Nanobody mutants against a Glycine ENTH domain-containing protein

The target is an ENTH domain-containing protein from Glycine subgen. Soja: MASKMEFKIVKAMSHNDDPTNDKYIREILNLMSHSRGYIHACVTAVSKQLGKTRDWIVALKALMFVHRLMNEGPPLFQEEILYATR

Starting nanobody, numbered sequentially rather than by an antibody scheme: QVQLVETGGGLVQAGGSLRLSCAASGSTSSIWAYGWFRQAPGKEREFVATINSDDGSTYYADSVKGRFTISRDNGKNMVYLQMHSLKPEDTAIYYCAALPRNLRAVLGGLAYWGQGTQVTVSS

Modelled complex:
């Protein structure tokens, strides 16, 4: 669960302007729609990647990525992400 | 804590030029980078260009390299997107975004986007 989600998060936040980034975003959204465990895994993986990155371009693209997950993801994602930023 | 306001959008003919501006206000010292994104009707928001607040380094999406230039005026907290050789495919709402230095704030997301400015490129 966690490693599968982490791989997709890393790919979705890729530095390169790669069309497959959207594919991974859609897969993440699908996983989260099926399980609360995937929602938690997603928030954890995004938080981990943001804490590790030194690439400001990756971080900037994460801003768009989080915005999309907030708008298109399950309601519990919004709650989990807002709690994590407190 | 940071507010972003985009201006400069409009209608322009293919091959034309347009300059977008983004005025940043508030806690702008907390911003690591600024960026431009765009969203065409029926499409997802996509990255266009970014500029690092510390050293002025830039990075562009492949689709705009050589045609668009991002720049900023540190004294006025302004970020610009100069667009040349515009194509109908560039038609979109263009959004300014700010990347906070505290990357955990990225998780809170919403406060770091402008409202957008429409660019329409007619053939």
């Amino acid at each position: 669960m966690a490693s599968k989600m982490e791989f997709k998060i890393v790919k979705a936040m890729s530095h390169n302007d790669d069309p497959t980034n959207d594919k991974y975003i859609r897969e993440i959204l699908n996983l989260m729609s099926h399980s609360r465990g995937y929602i938690h895994a997603c928030v954890t993986a995004v938080s981990k990647q943001l804490g590790k990155t030194r690439d400001w371009i990756v971080a900037l693209k994460a801003l768009m990525f989080v915005h999309r997950l907030m708008n298109e993801g399950p309601p519990l994602f919004q709650e989990e992400i807002l709690y994590a930023t407190r | 804590q940071v507010q972003l306001v985009e201006t400069g959008g409009g209608l322009v003919q293919a091959g034309g030029s347009l300059r977008l501006s983004c005025a940043a206000s508030g806690s702008t010292s907390s911003i690591w980078a600024y960026g431009w994104f765009r969203q065409a009707p029926g499409k997802e928001r996509e990255f266009v260009a970014t500029i690092n607040s510390d050293d002025g380094s830039t990075y562009y999406a492949d689709s705009v390299k050589g045609r668009f230039t991002i720049s900023r005026d540190n004294g006025k907290n302004m970020v610009y997107l100069q667009m040349h050789s515009l194509k109908p495919e560039d038609t979109a709402i263009y959004y300014c975004a700010a990347l906070p230095r505290n990357l955990r704030a990225v998780l809170g997301g919403l406060a770091y986007w402008g409202q957008g400015t429409q660019v329409t490129v007619s053939s």

All structures and effects described here are computed predictions, and none has been checked by experiment.

Mutant 1. L103Y and G109A alter CDR3 of the starting nanobody, the first template. L103 rests against target A59, and G109 grazes target L63. The pair is predicted to weaken binding and is dropped. The mutant cannot be placed reliably on the target, so its contacts offer no explanation.

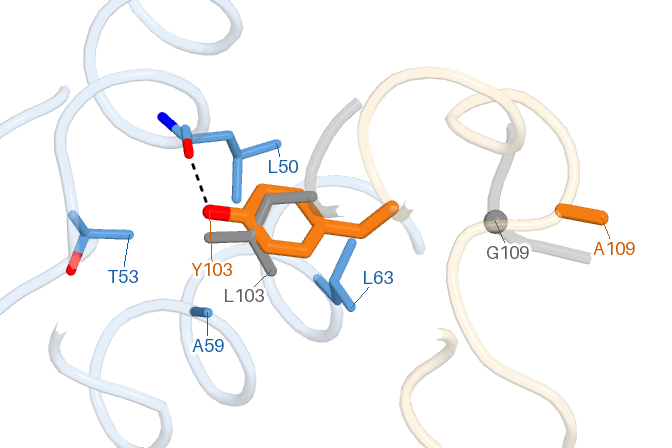
L103Y and G109A near target L50, T53, A59 and L63, with old side chains in gray, new ones in orange and target residues in blue. Here and below, any dashes link polar atoms that lie close in one sampled model; a bond that most other predictions lack is treated as absent in the text.

Mutant 2. A111G removes a methyl group from a CDR3 residue that has no lasting contact with the target. This is predicted to strengthen binding, and the mutant becomes the template. G111 also stays clear of the target, but framework R45 now meets target M64. The benefit is probably indirect, with glycine perhaps letting the loop settle differently.

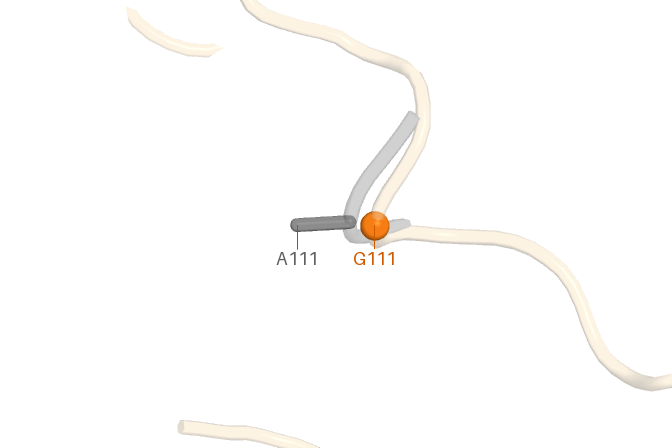
A111G, with no target residue near enough to draw.

Mutant 3. V106T and Y112Q are both in CDR3, where V106 nestles among target L50, A62 and L63, and Y112 brushes L63. Together they are predicted to weaken binding, and neither is kept. T106 retains only L63, and Q112 makes no consistent contact. Binder L99 also loses target W56, and binder W113 loses target M64. A hydroxyl may suit this nonpolar patch poorly, though either mutation could be responsible.

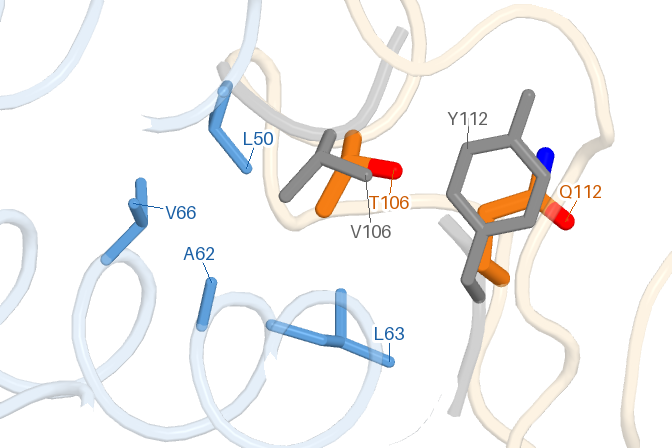
V106T and Y112Q with target L50, A62, L63 and V66.

Mutant 4. N52M replaces a CDR2 asparagine that lies against target W56. The change is predicted to weaken binding sharply, so the template stands. Methionine often sits well beside an aromatic ring, but here no dependable complex emerges and the cause remains unclear.

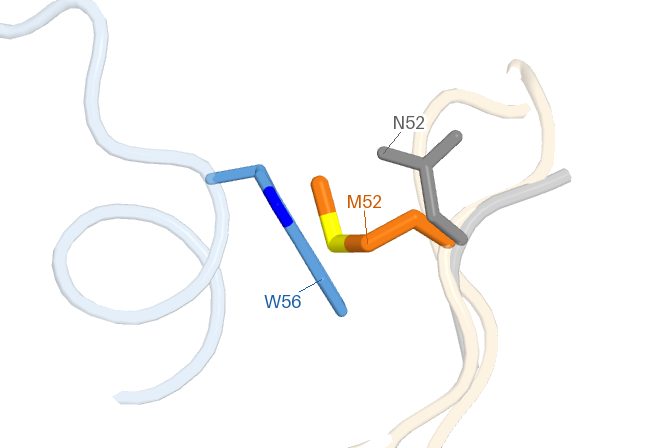
N52M beside target W56, overlaid on the earlier design's pose.

Mutant 5. V106L adds one carbon to the CDR3 side chain that contacts target L50, A62 and L63. Leucine is predicted to weaken binding and is set aside. It keeps L50 and L63 but loses A62. Since both residues are nonpolar, shape is the likely issue, with compact valine fitting the helical surface more closely.

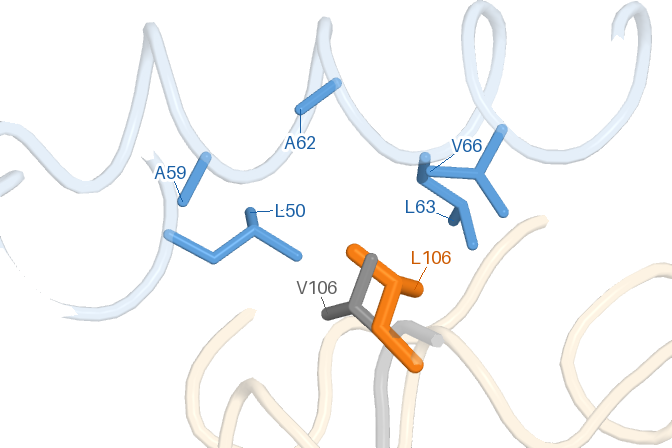
V106L among target L50, A59, A62, L63 and V66.

Mutant 6. A33M, Y59E and L103Y change one residue in each CDR. In the template, A33 touches target W56, Y59 lies along target H15 and I57, and L103 meets target A59. The combination is predicted to weaken binding greatly and is discarded. Its placement on the target is uncertain. Trading the Y59 ring for a charge could remove useful nonpolar contact, but the three effects cannot be separated.

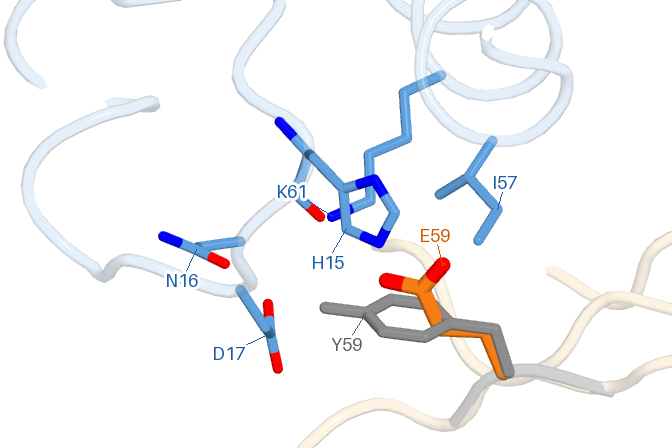
Y59E near target H15, N16, D17, I57 and K61, overlaid on the earlier design's pose.

Mutant 7. D55G and G56S alter two CDR2 residues that make no regular contact with the target, while V106L again replaces the valine against target L50, A62 and L63. This set is predicted to weaken binding severely, and the template stays. No trustworthy arrangement is found. The loss exceeds that from V106L alone, suggesting that the CDR2 mutations add a cost, perhaps through loop shape.

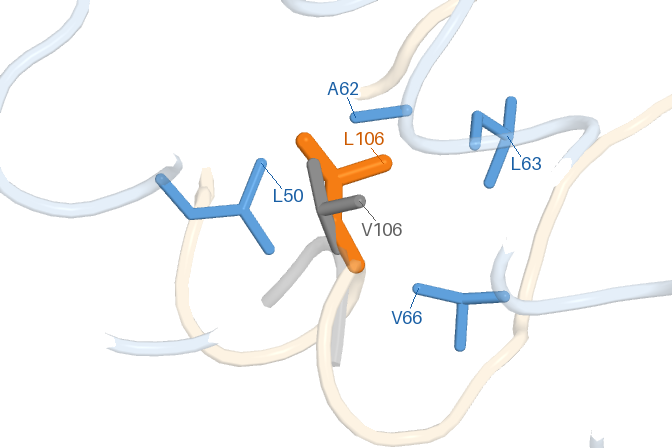
V106L with target L50, A62, L63 and V66.

Mutant 8. S53W and S57N replace two CDR2 serines, of which S53 stays off the target and S57 skims target W56. The pair is predicted to strengthen binding, and both enter the template. W53 makes no persistent contact, and N57 reaches W56 only lightly. The contacts do not account for the gain, and neither mutation can be credited alone.

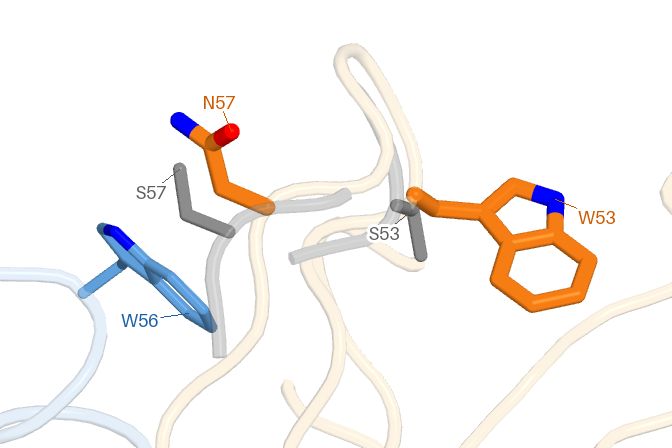
S57N and S53W with target W56.

Mutant 9. G35D in CDR1 and L103E in CDR3 introduce two acids. G35 lies just within reach of target L60, and L103 contacts target A59. They are predicted to weaken binding substantially and are not retained. The complex is too uncertain to read, though burying carboxylates against these nonpolar residues would plausibly be costly.

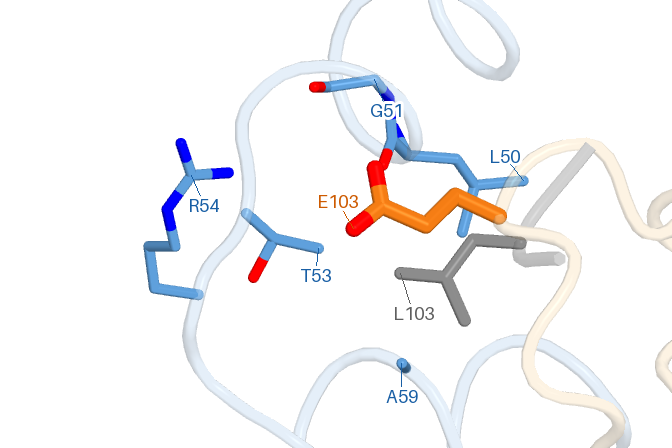
L103E near target L50, G51, T53, R54 and A59, overlaid on the earlier design's pose.

Mutant 10. L103Y is now made alone, replacing the leucine against target A59. On this template it is predicted to weaken binding markedly, and it is left out. Y103 gives up A59, leans on target L50 and hydrogen bonds to the backbone of target L50 and T53. These contacts do not obviously explain the loss, although the ring may be poorly seated in this setting.

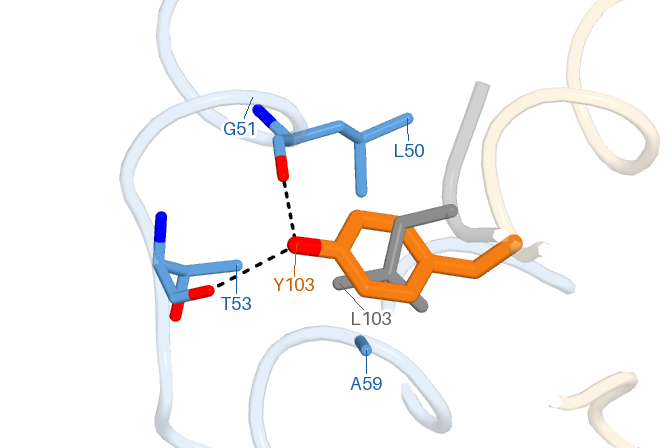
L103Y with target L50, G51, T53 and A59.

Mutant 11. W32K in CDR1 and N57S in CDR2 accompany L103Y. Beforehand, W32 presses against target W56, N57 grazes it, and L103 touches target A59. The trio is predicted to strengthen binding and becomes the template, with position 57 back to serine. K32 and S57 only brush W56, while Y103 now spans target L50, T53, W56 and A59. Binder R104 hydrogen bonds to the backbone of target S47 and meets target G51. Binder R45 gains target H67, and binder L107 loses L50. Given mutant 10, the tyrosine evidently depends on its companions. Removing bulky W32 may let it reach W56, but a role for N57S cannot be excluded.

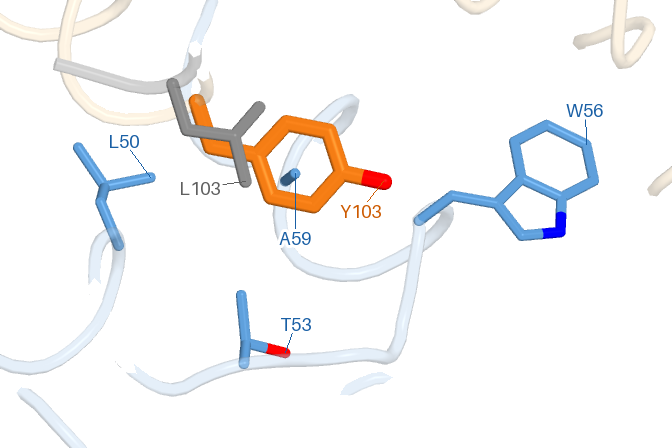
L103Y among target L50, T53, W56 and A59.

Mutant 12. A97F and V106Y place two aromatic rings in CDR3, where A97 skims target L63 and V106 sits against target L50, A62 and L63. The pair is predicted to weaken binding considerably and is abandoned. F97 reaches target L60, but Y106 keeps only a faint touch on L63. Binder F47 and L107 pick up target M64 and L50, respectively. However, binder E44 loses its salt bridge to target R68, R45 loses target H67, and F47 loses target K61. The added bulk may shift the framework out of position.

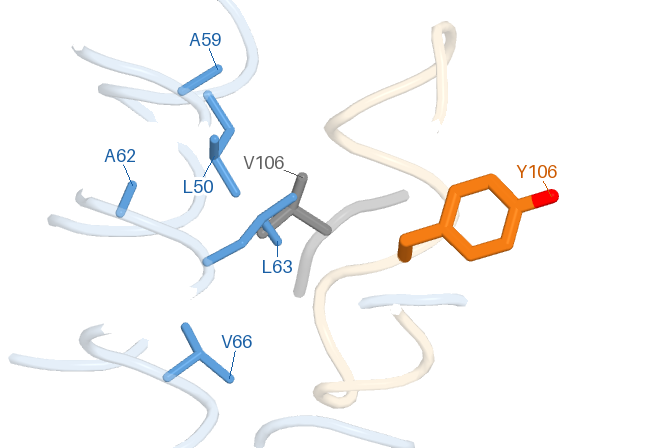
V106Y with target L50, A59, A62, L63 and V66.

Mutant 13. G35I in CDR1 and I51E in CDR2 replace residues in marginal contact with target L60 and W56, respectively. These mutations are predicted to weaken binding, leaving the template as it is. I35 rests on L60, while E51 loses touch with the target. Binder K32 and Y59 gain W56, and binder R45 hydrogen bonds to target H67. Framework F37 and F47 both lose L60, and F47 also loses target K61. Isoleucine may displace these rings, though the acid could also disturb CDR2.

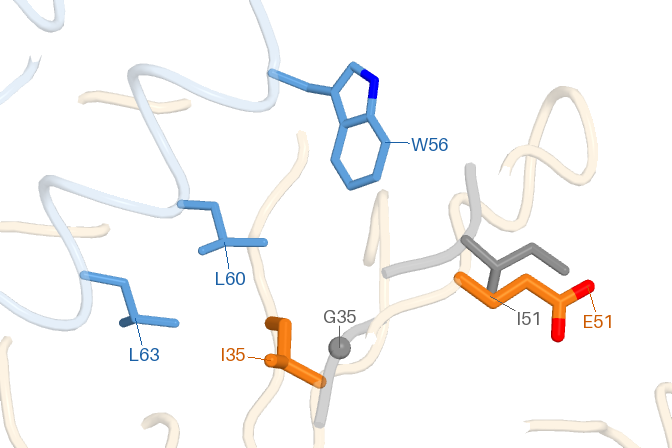
G35I and I51E near target W56, L60 and L63.

Mutant 14. T50F enlarges a CDR2 residue that contacts target W56 and L60. Phenylalanine is predicted to weaken binding and is not adopted. It touches the same two residues, while binder K32, Y59 and L107 gain target W56, L60 and L50, respectively. In exchange, binder F47, Y59 and L110 lose target K61, H15 and M70. The ring seems to rearrange its neighbors at the expense of the interface's edges.

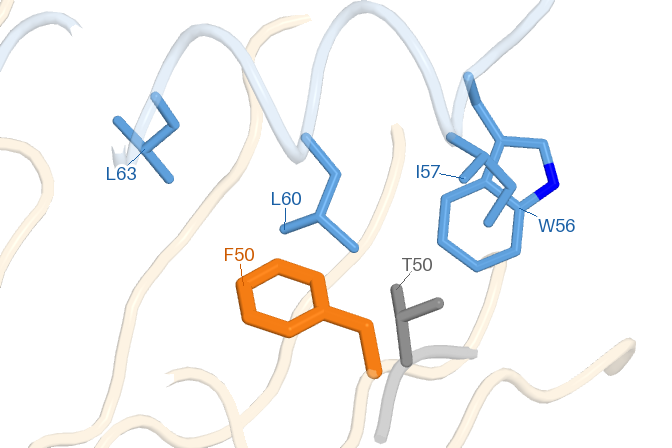
T50F with target W56, I57, L60 and L63.

Mutant 15. G35D in CDR1 is combined with I51L and N52A in CDR2. G35 grazes target L60, I51 grazes target W56, and N52 sits more firmly against W56. The three are predicted to weaken binding drastically, and none is carried forward. No credible placement results. As in mutant 9, an acid beside L60 is a suspect, but G35D is never tested alone.

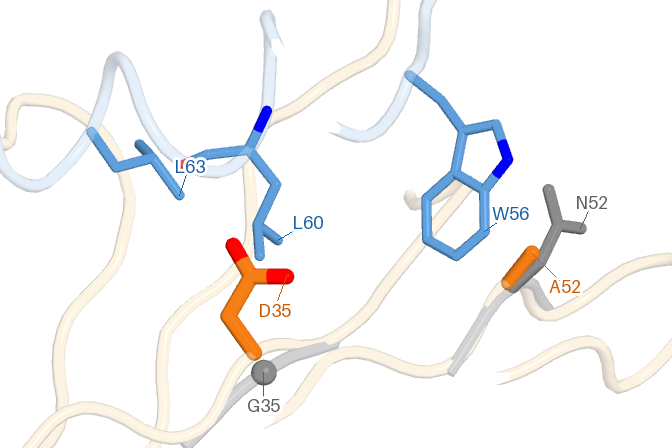
G35D and N52A near target W56, L60 and L63, overlaid on the earlier design's pose.

Mutant 16. N52R puts a long, positively charged side chain in place of the asparagine against target W56. It is predicted to leave binding essentially unchanged, so the template keeps N52. Arginine preserves the W56 contact. Length alone is therefore unlikely to explain the methionine result in mutant 4, although that involved an earlier template.

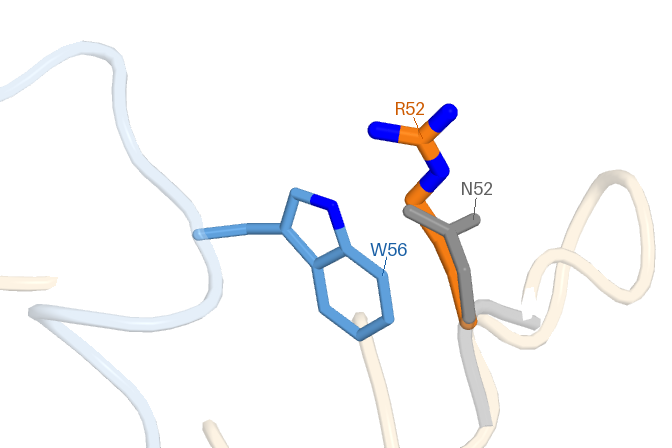
N52R beside target W56.

The best design is mutant 11, which differs from the start by W32K, S53W, L103Y and A111G. It is predicted to bind far more strongly, and its interface is modelled with confidence.

Final sequence: QVQLVETGGGLVQAGGSLRLSCAASGSTSSIKAYGWFRQAPGKEREFVATINWDDGSTYYADSVKGRFTISRDNGKNMVYLQMHSLKPEDTAIYYCAALPRNYRAVLGGLGYWGQGTQVTVSS

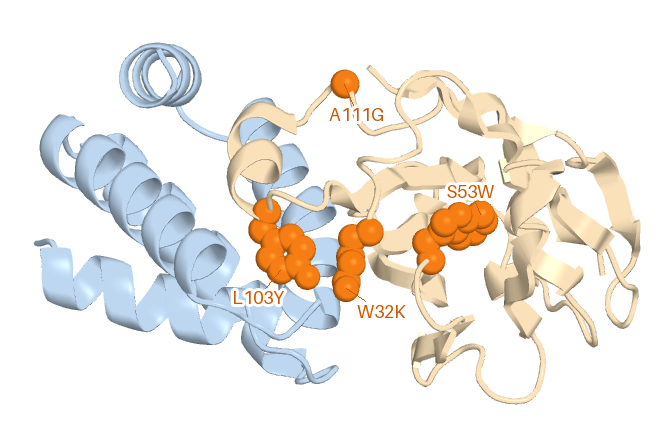
The final complex, with the target in pale blue, the binder in pale orange and side chains that differ from the start as orange spheres.

For this target, the predictions favor close, mostly nonpolar coverage of the helical face formed by L50, W56, A59, L60, L63 and M64. Binder A33, T50, N52 and L99 surround target W56, while the framework aromatics F37, F47 and W113 cover target L60, M64 and L63 between them. In CDR3, compact V106 best fits target L50, A62 and L63, and nonpolar L107 and L110 extend coverage to target V46, I81 and M70. Tyrosine at 103 is favored only alongside K32 and S57.

At the edges, the favored design pairs binder E44 with target R68, sets R45 against target H67, and lays the Y59 ring along target H15 and I57. Binder R104 hydrogen bonds to the backbone of target S47. Glycine is preferred at binder position 111 despite making no steady contact, and position 52 accepts asparagine or arginine.

The predictions argue against leucine at binder position 106, phenylalanine at 50 and methionine at 52. With less certainty, since they appear only in combinations, they also disfavor threonine or tyrosine at 106, added bulk at 35 or 97, and acids at 35, 51, 59 or 103.